Scientist: How does the starting design sit on its target, a YciI family protein from Alphaproteobacteria?

Target: MYIITLTLTGLKSKAPDFIAAHNAWITQGFDDGVFVLVGGLKPQGGGVILAGGSDITSIEERVSEDPFVAEGIAIPHIQEVAPARTDPRLSFLSCASS

Starting binder: SLEREVEQLAEGIRFYLYGFVLRALKRKLKKGEKFDREDIYKKMEKIQLELIEALKVDHPEAAEELMKQREEIYEKAKERVDKLMEKFEKLMNQ

Folding the sequences together gives this model.
Amino acid sequence: MYIITLTLTGLKSKAPDFIAAHNAWITQGFDDGVFVLVGGLKPQGGGVILAGGSDITSIEERVSEDPFVAEGIAIPHIQEVAPARTDPRLSFLSCASS
Amino acid sequence: SLEREVEQLAEGIRFYLYGFVLRALKRKLKKGEKFDREDIYKKMEKIQLELIEALKVDHPEAAEELMKQREEIYEKAKERVDKLMEKFEKLMNQ
Repeated sequence: MYIITLTLTGLKSKAPDFIAAHNAWITQGFDDGVFVLVGGLKPQGGGVILAGGSDITSIEERVSEDPFVAEGIAIPHIQEVAPARTDPRLSFLSCASS
Repeated sequence: SLEREVEQLAEGIRFYLYGFVLRALKRKLKKGEKFDREDIYKKMEKIQLELIEALKVDHPEAAEELMKQREEIYEKAKERVDKLMEKFEKLMNQ
């Protein structure tokens, strides 16, 4: 599984112009069965994405297509995690891990 | 810590540069166009500096440190990018 952190840059003033495309990209990630959770980081802003079911190369390609990443609004960091334990509601993360 | 923040942002910059090149190469392949390695390298250098500059707004200490490390960050990104360009050259029969 992967923890993806999006750190906003000074180009975040452009975000309103790309928010619809960014949200569509998020929706596609959920529809593809890749994204598990997407949230805002508090208090500073930025975002976090939990993803599973893909290899690192597929995740990297997907993240590179985020309009916020492509436009320099956000800088991503991708951390691979090998789940040691999960809540039963999240057991599918252990079966799909890479 | 500032050290951890800098490392995470450096990894993000390297990833951004790789993703930029990947998208550019995919476009060239789709259009049947060739690409120029020197043009790509020039764009990578410009983009790296623009990202570090953009980070100064909310991450000024990290941006200063990233500027000091920019050559190392660039060279590590270039290593992945060179392999990527070699792969695409074979696909394009260059």

Colleague: The binder's first helix lies across the target's Glu60 to Ala70 stretch and the strand bearing His77. Its second helix meets target Ile75 and the Gly10 loop, and its third offers Arg80 to target Glu60. Every structure and binding verdict here is computed, not measured.

Scientist: The first binder mutant combines glycine 12 to alanine, tyrosine 16 to phenylalanine, glycine 19 to arginine and aspartate 58 to serine. Stronger, weaker or unchanged?

Colleague: Much weaker, by prediction, with no reliable placement. The swaps enlarge glycines facing the target, remove the hydroxyl from Tyr16, which hydrogen-bonded to the target's backbone, and give up a salt bridge to target Lys12. Any could be responsible.

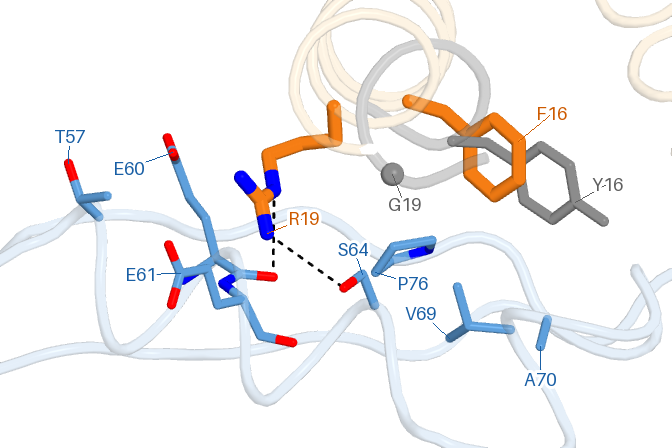
Tyrosine 16 to phenylalanine and glycine 19 to arginine near target Ser64, Val69 and Ala70, with old side chains gray, new ones orange and target residues blue. Throughout, dashed lines are the polar contacts of just the one model drawn; the text counts only contacts that most of the models share.

Scientist: Is glutamine 8 to phenylalanine, with leucine 22 to glutamate, lysine 26 to tyrosine and leucine 51 to glycine, an upgrade?

Colleague: No, a steep predicted downgrade, without a dependable pose. Plausibly, Glu22 repels target Glu61 just as Lys26's salt bridge to it disappears, while Gly51 cannot cover target Ile75. The effects aren't separable.

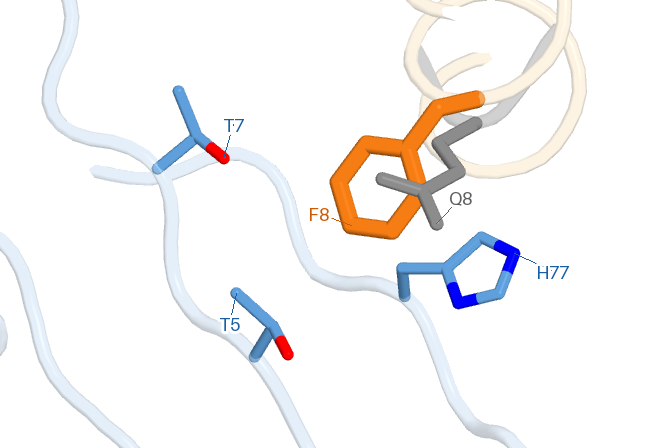
Glutamine 8 to phenylalanine, with target Thr5, Thr7 and His77.

Scientist: Which binds more tightly, leucine 55 to lysine or the incumbent?

Colleague: The incumbent is predicted to, by far. Leu55 rests against target Ile75, and with lysine no convincing complex forms. That greasy patch probably tolerates charge poorly.

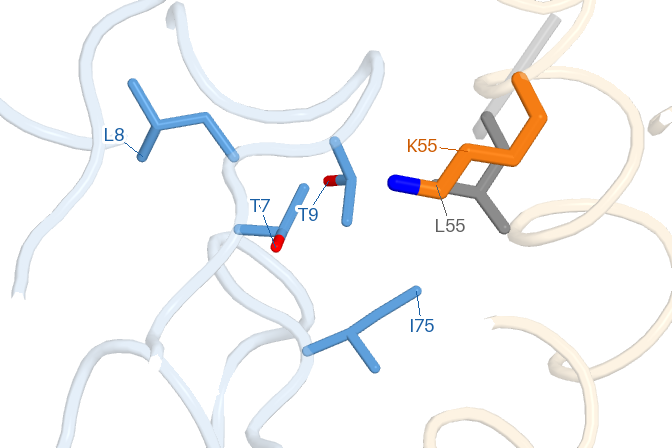
Leucine 55 to lysine, with target Thr9 and Ile75.

Scientist: How would you sort isoleucine 47 to lysine: stronger, weaker or unchanged?

Colleague: Stronger in the model, so it becomes the incumbent. Neither side chain, on the second helix, steadily touches the target. Binder Leu51 gains target Gly72, while Tyr16 lets go of that residue and of target Ala70. These shifts don't clearly explain the gain.

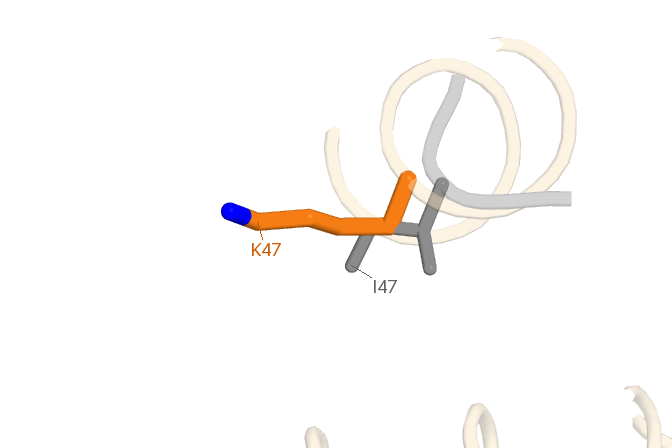
Isoleucine 47 to lysine, with no target residue close enough to draw.

Scientist: Does leucine 9 to tyrosine improve on that?

Colleague: No, it's a predicted downgrade. Leucine reaches target Thr7 and Ile75, whereas tyrosine keeps only Thr7, and binder Glu11 loses its packing against target His77. The ring may fit this strand surface less well.

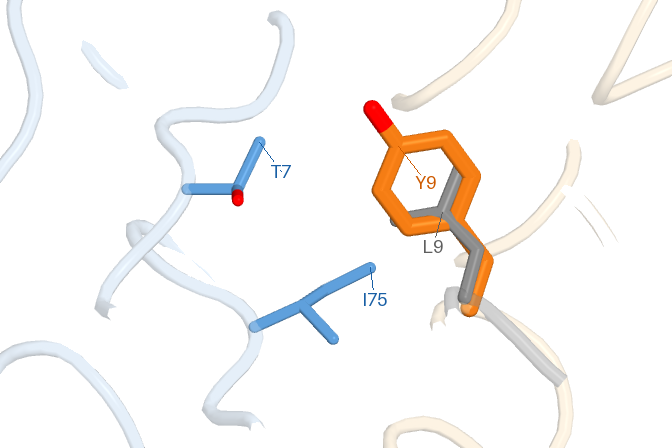
Leucine 9 to tyrosine, with target Thr7 and Ile75.

Scientist: Compare alanine 54 to lysine with the incumbent. Which holds tighter?

Colleague: The incumbent, by a wide computed margin. Both residues make a backbone hydrogen bond to target Gly10 and lean on target Leu11, so the contacts don't account for it. A long, charged side chain may be costly so near that loop.

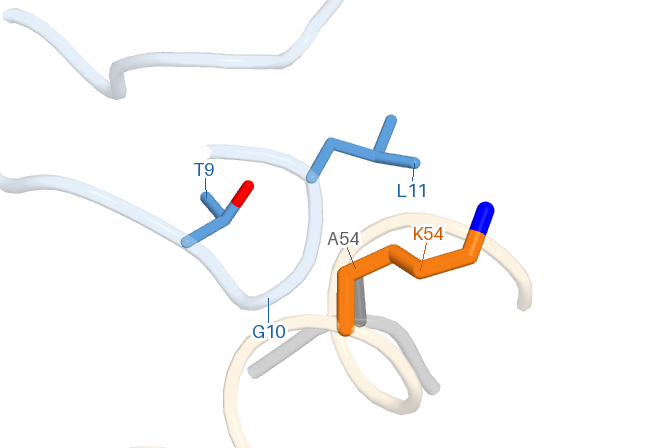
Alanine 54 to lysine, with target Thr9, Gly10 and Leu11.

Scientist: Where do you put phenylalanine 15 to tyrosine, glycine 19 to isoleucine, arginine 23 to leucine and lysine 26 to arginine, together?

Colleague: Among much weaker predicted binders, with no trustworthy pose. Phe15 nestled among target Val63, Pro76 and Ile78, where a hydroxyl may be unwelcome. Ile19 could crowd target Ser64, and Leu23 cannot replace arginine's hydrogen bond to that residue's backbone. No swap can be singled out.

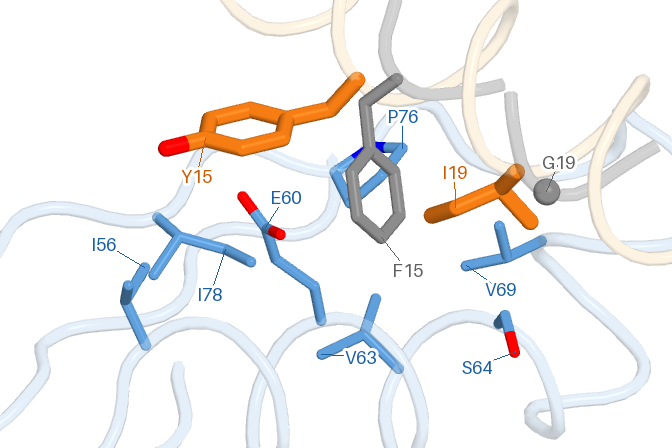
Phenylalanine 15 to tyrosine and glycine 19 to isoleucine, with target Val63, Ser64, Pro76 and Ile78.

Scientist: Is there an upgrade in glutamate 11 to glutamine, tyrosine 16 to phenylalanine, arginine 23 to glutamate and arginine 80 to lysine?

Colleague: No, predicted binding falls sharply. Gln11 still hydrogen-bonds to target His77, but Phe16 only grazes target Val69, Glu23 disengages, and Lys80 drops the salt bridge to target Glu60. Losing both arginines beside an acidic helix is a plausible cause, though untested alone.

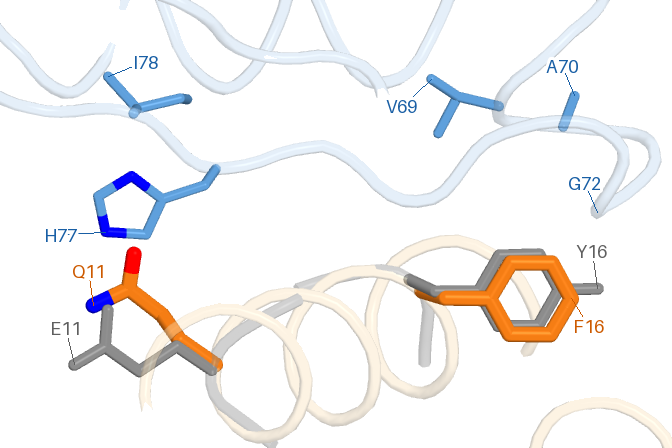
Tyrosine 16 to phenylalanine and glutamate 11 to glutamine, with target Val69, Ala70 and His77.

Scientist: Glutamine 8 to arginine or the incumbent: which is tighter?

Colleague: Neither; they look equivalent in the prediction. Arginine stays against target His77 and adds a hydrogen bond to target Thr5, to no evident benefit. Gln8 remains.

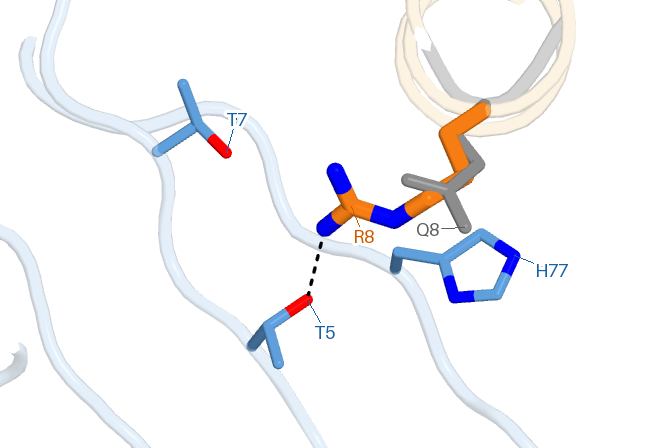
Glutamine 8 to arginine, with target Thr5, Thr7 and His77.

Scientist: Is leucine 55 to glutamine stronger, weaker or no different?

Colleague: Weaker, as modelled. Leucine sits against target Thr9 and Ile75, which glutamine merely brushes. Binder Ala54 gains packing on target Gly10, but Gln8, Leu9 and Leu51 lose contacts. Together with the lysine result, this suggests position 55 needs a hydrophobic side chain.

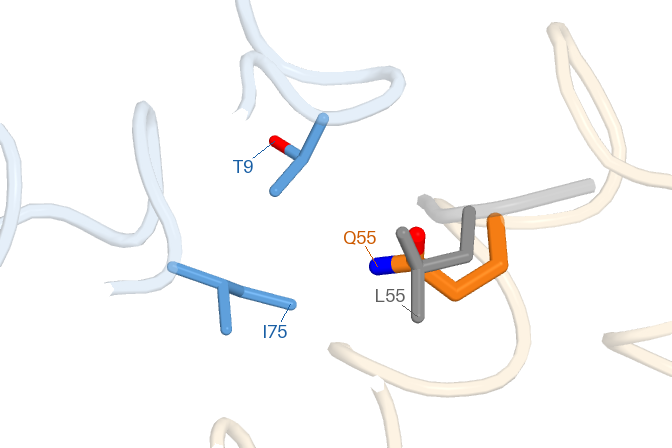
Leucine 55 to glutamine, with target Thr9 and Ile75.

Scientist: Do glutamine 8 to asparagine, glutamate 11 to phenylalanine, arginine 23 to glutamate and leucine 51 to isoleucine add up to an upgrade?

Colleague: No, a computed downgrade. Asn8 hydrogen-bonds to target His77 in Glu11's stead, Phe11 reaches target Ile78, and Ile51 keeps leucine's partners. But Glu23 again disengages, binder Leu55 leaves target Ile75, and Arg80 loses its salt bridge. The blame can't be apportioned.

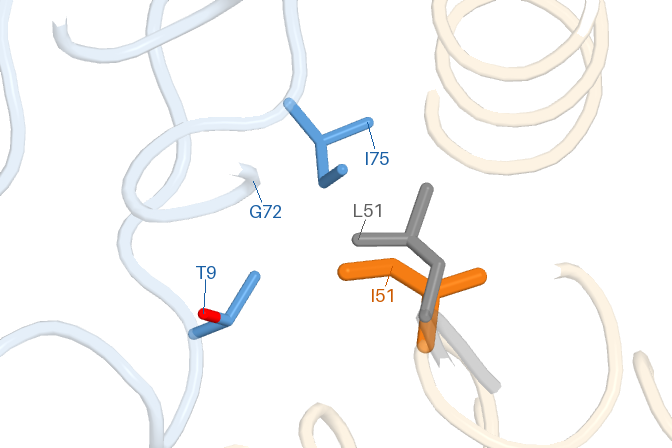
Leucine 51 to isoleucine, with target Thr9, Gly72 and Ile75.

Scientist: Which binds better, glycine 12 to phenylalanine or the incumbent?

Colleague: The incumbent, by a large predicted margin. Glycine scarcely meets target Ile75 and Pro76. The ring presses on both and on target Gly72, but the binder shifts, and Gln8's contact and Glu11's hydrogen bond with target His77 go. The ring seems to act as a wedge.

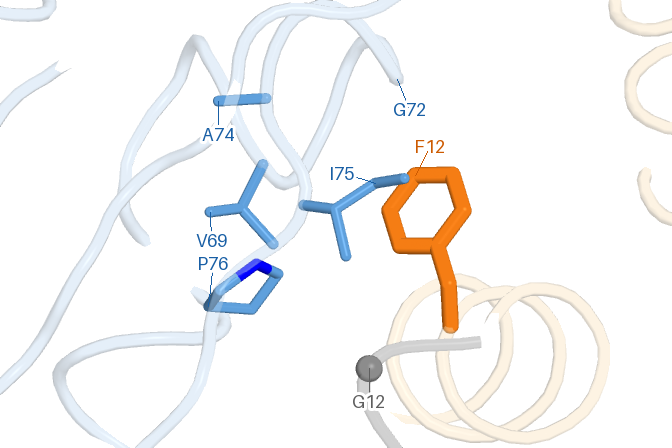
Glycine 12 to phenylalanine, with target Gly72, Ile75 and Pro76.

Scientist: Which bin for phenylalanine 15 to leucine: stronger, weaker or unchanged?

Colleague: Much stronger by prediction, making it the incumbent. Leucine keeps target Glu60, Pro76 and Ile78 while releasing Val63 and Ser64. Reduced contact doesn't itself explain the gain; perhaps a smaller hydrophobic side chain seats more comfortably between the target's helix and strand.

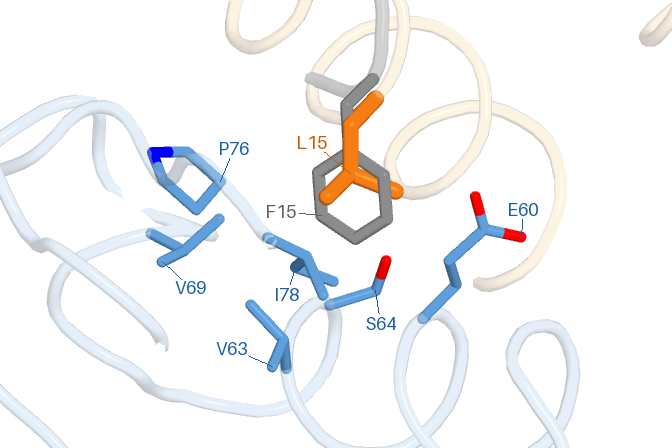
Phenylalanine 15 to leucine, with target Glu60, Val63, Ser64, Pro76 and Ile78.

Scientist: With Leu15 in place, is glycine 12 to phenylalanine an upgrade?

Colleague: No, a large predicted downgrade. The ring again lies on target Ile75 and Pro76, and although binder Leu15 and Tyr16 gain contacts, the same links to target His77 break. There still appears to be too little room.

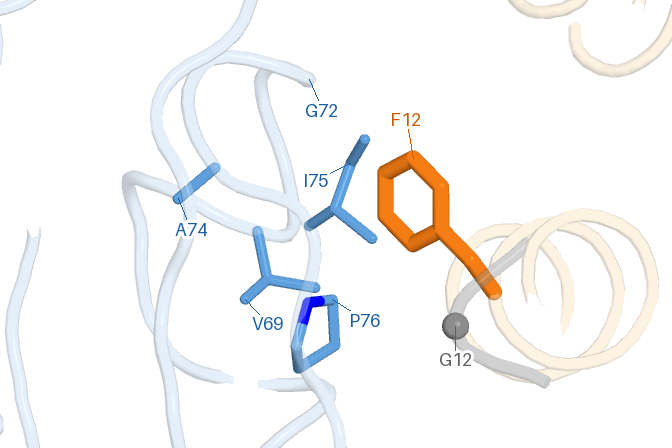
Glycine 12 to phenylalanine in the Leu15 design, with target Ile75 and Pro76.

Scientist: Compare the incumbent with a mutant carrying arginine 4 to threonine, leucine 22 to lysine, aspartate 36 to serine and glutamate 79 to proline. Which is tighter?

Colleague: The mutant is predicted tighter, and all four swaps carry forward. Leu22 simply lay against target Glu61; Lys22 forms a salt bridge with it, and binder Tyr18 adds a hydrogen bond. Leu15 trades target Pro76 and Ile78 for Val63 and Ser64. Charge pairing is an appealing explanation, but the other swaps, though lacking steady target contact, may contribute.

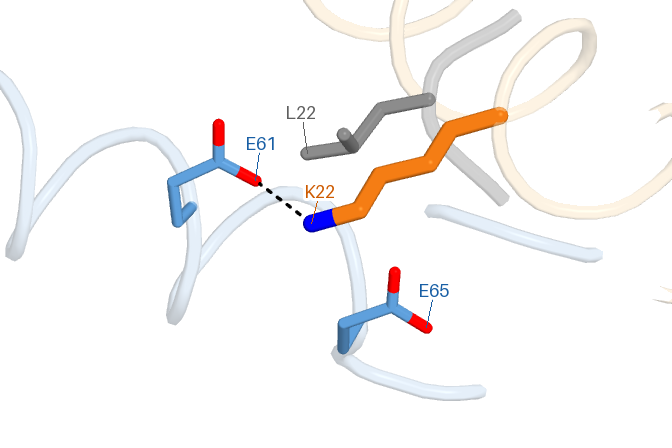
Leucine 22 to lysine, with target Glu61 and Glu65.

Scientist: Stronger, weaker or unchanged for isoleucine 13 to methionine?

Colleague: No real predicted change, so Ile13 stays. Both only skim target Ile75, which probably leaves little to gain or lose.

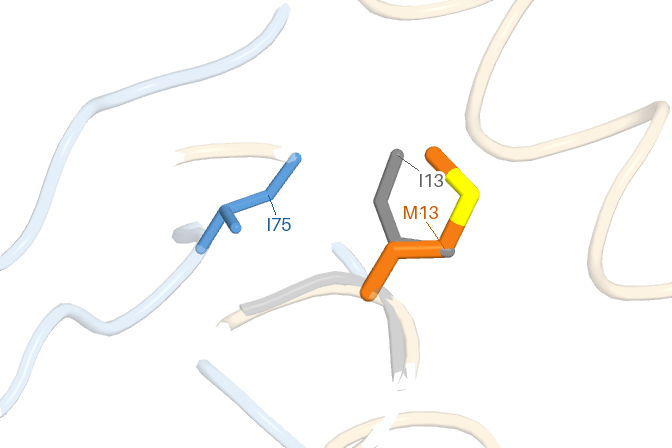
Isoleucine 13 to methionine, with target Ile75.

Scientist: Is arginine 23 to tryptophan an upgrade?

Colleague: No, a modelled downgrade. On the target, arginine hydrogen-bonds to Ser64's backbone, pairs with Glu65 and rests on Ala70. Tryptophan holds none of these. Binder Lys26 takes over the Glu65 salt bridge, apparently without making up the loss.

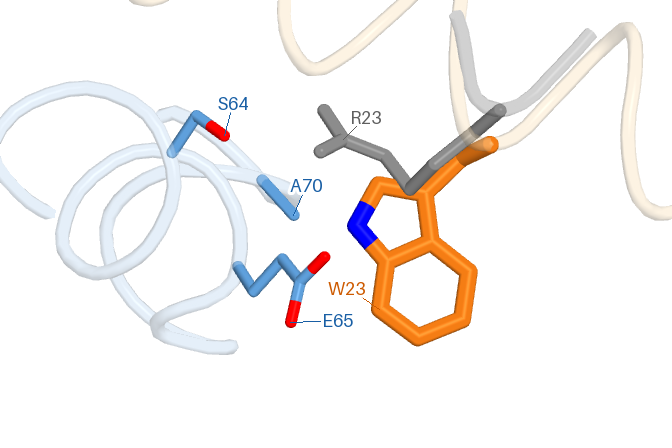
Arginine 23 to tryptophan, with target Ser64, Glu65 and Ala70.

Scientist: Which design comes out best overall?

Colleague: The one with Thr4, Leu15, Lys22, Ser36, Lys47 and Pro79. It is predicted to bind far better than the start, with a confidently modelled interface.

Final binder: SLETEVEQLAEGIRLYLYGFVKRALKRKLKKGEKFSREDIYKKMEKKQLELIEALKVDHPEAAEELMKQREEIYEKAKPRVDKLMEKFEKLMNQ

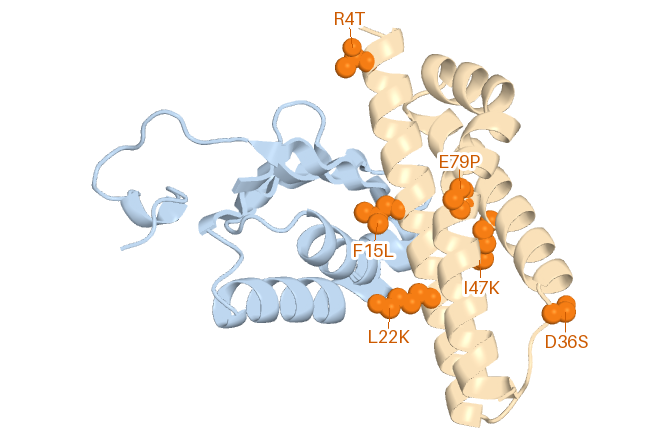
The whole final complex, target pale blue and binder pale orange, with side chains that differ from the start as orange spheres.

Scientist: So what does this target want from a binder?

Colleague: The predictions favor leucines at binder positions 9 and 55 against target Ile75, with Leu51 alongside, and leucine over phenylalanine at 15. They favor staying small at 12 and 54, with Ala54's backbone bonded to target Gly10. The target's acidic helix, with Glu60, Glu61 and Glu65, is met by binder Lys22, Arg23 and Arg80, though only Arg23 is tested alone. Binder Glu11 and Asp58 supply polar links to target His77 and Lys12. Avoid lysine or glutamine at 55, lysine at 54, aromatic rings at 9, 12 and 23, and probably negative charge facing that acidic helix.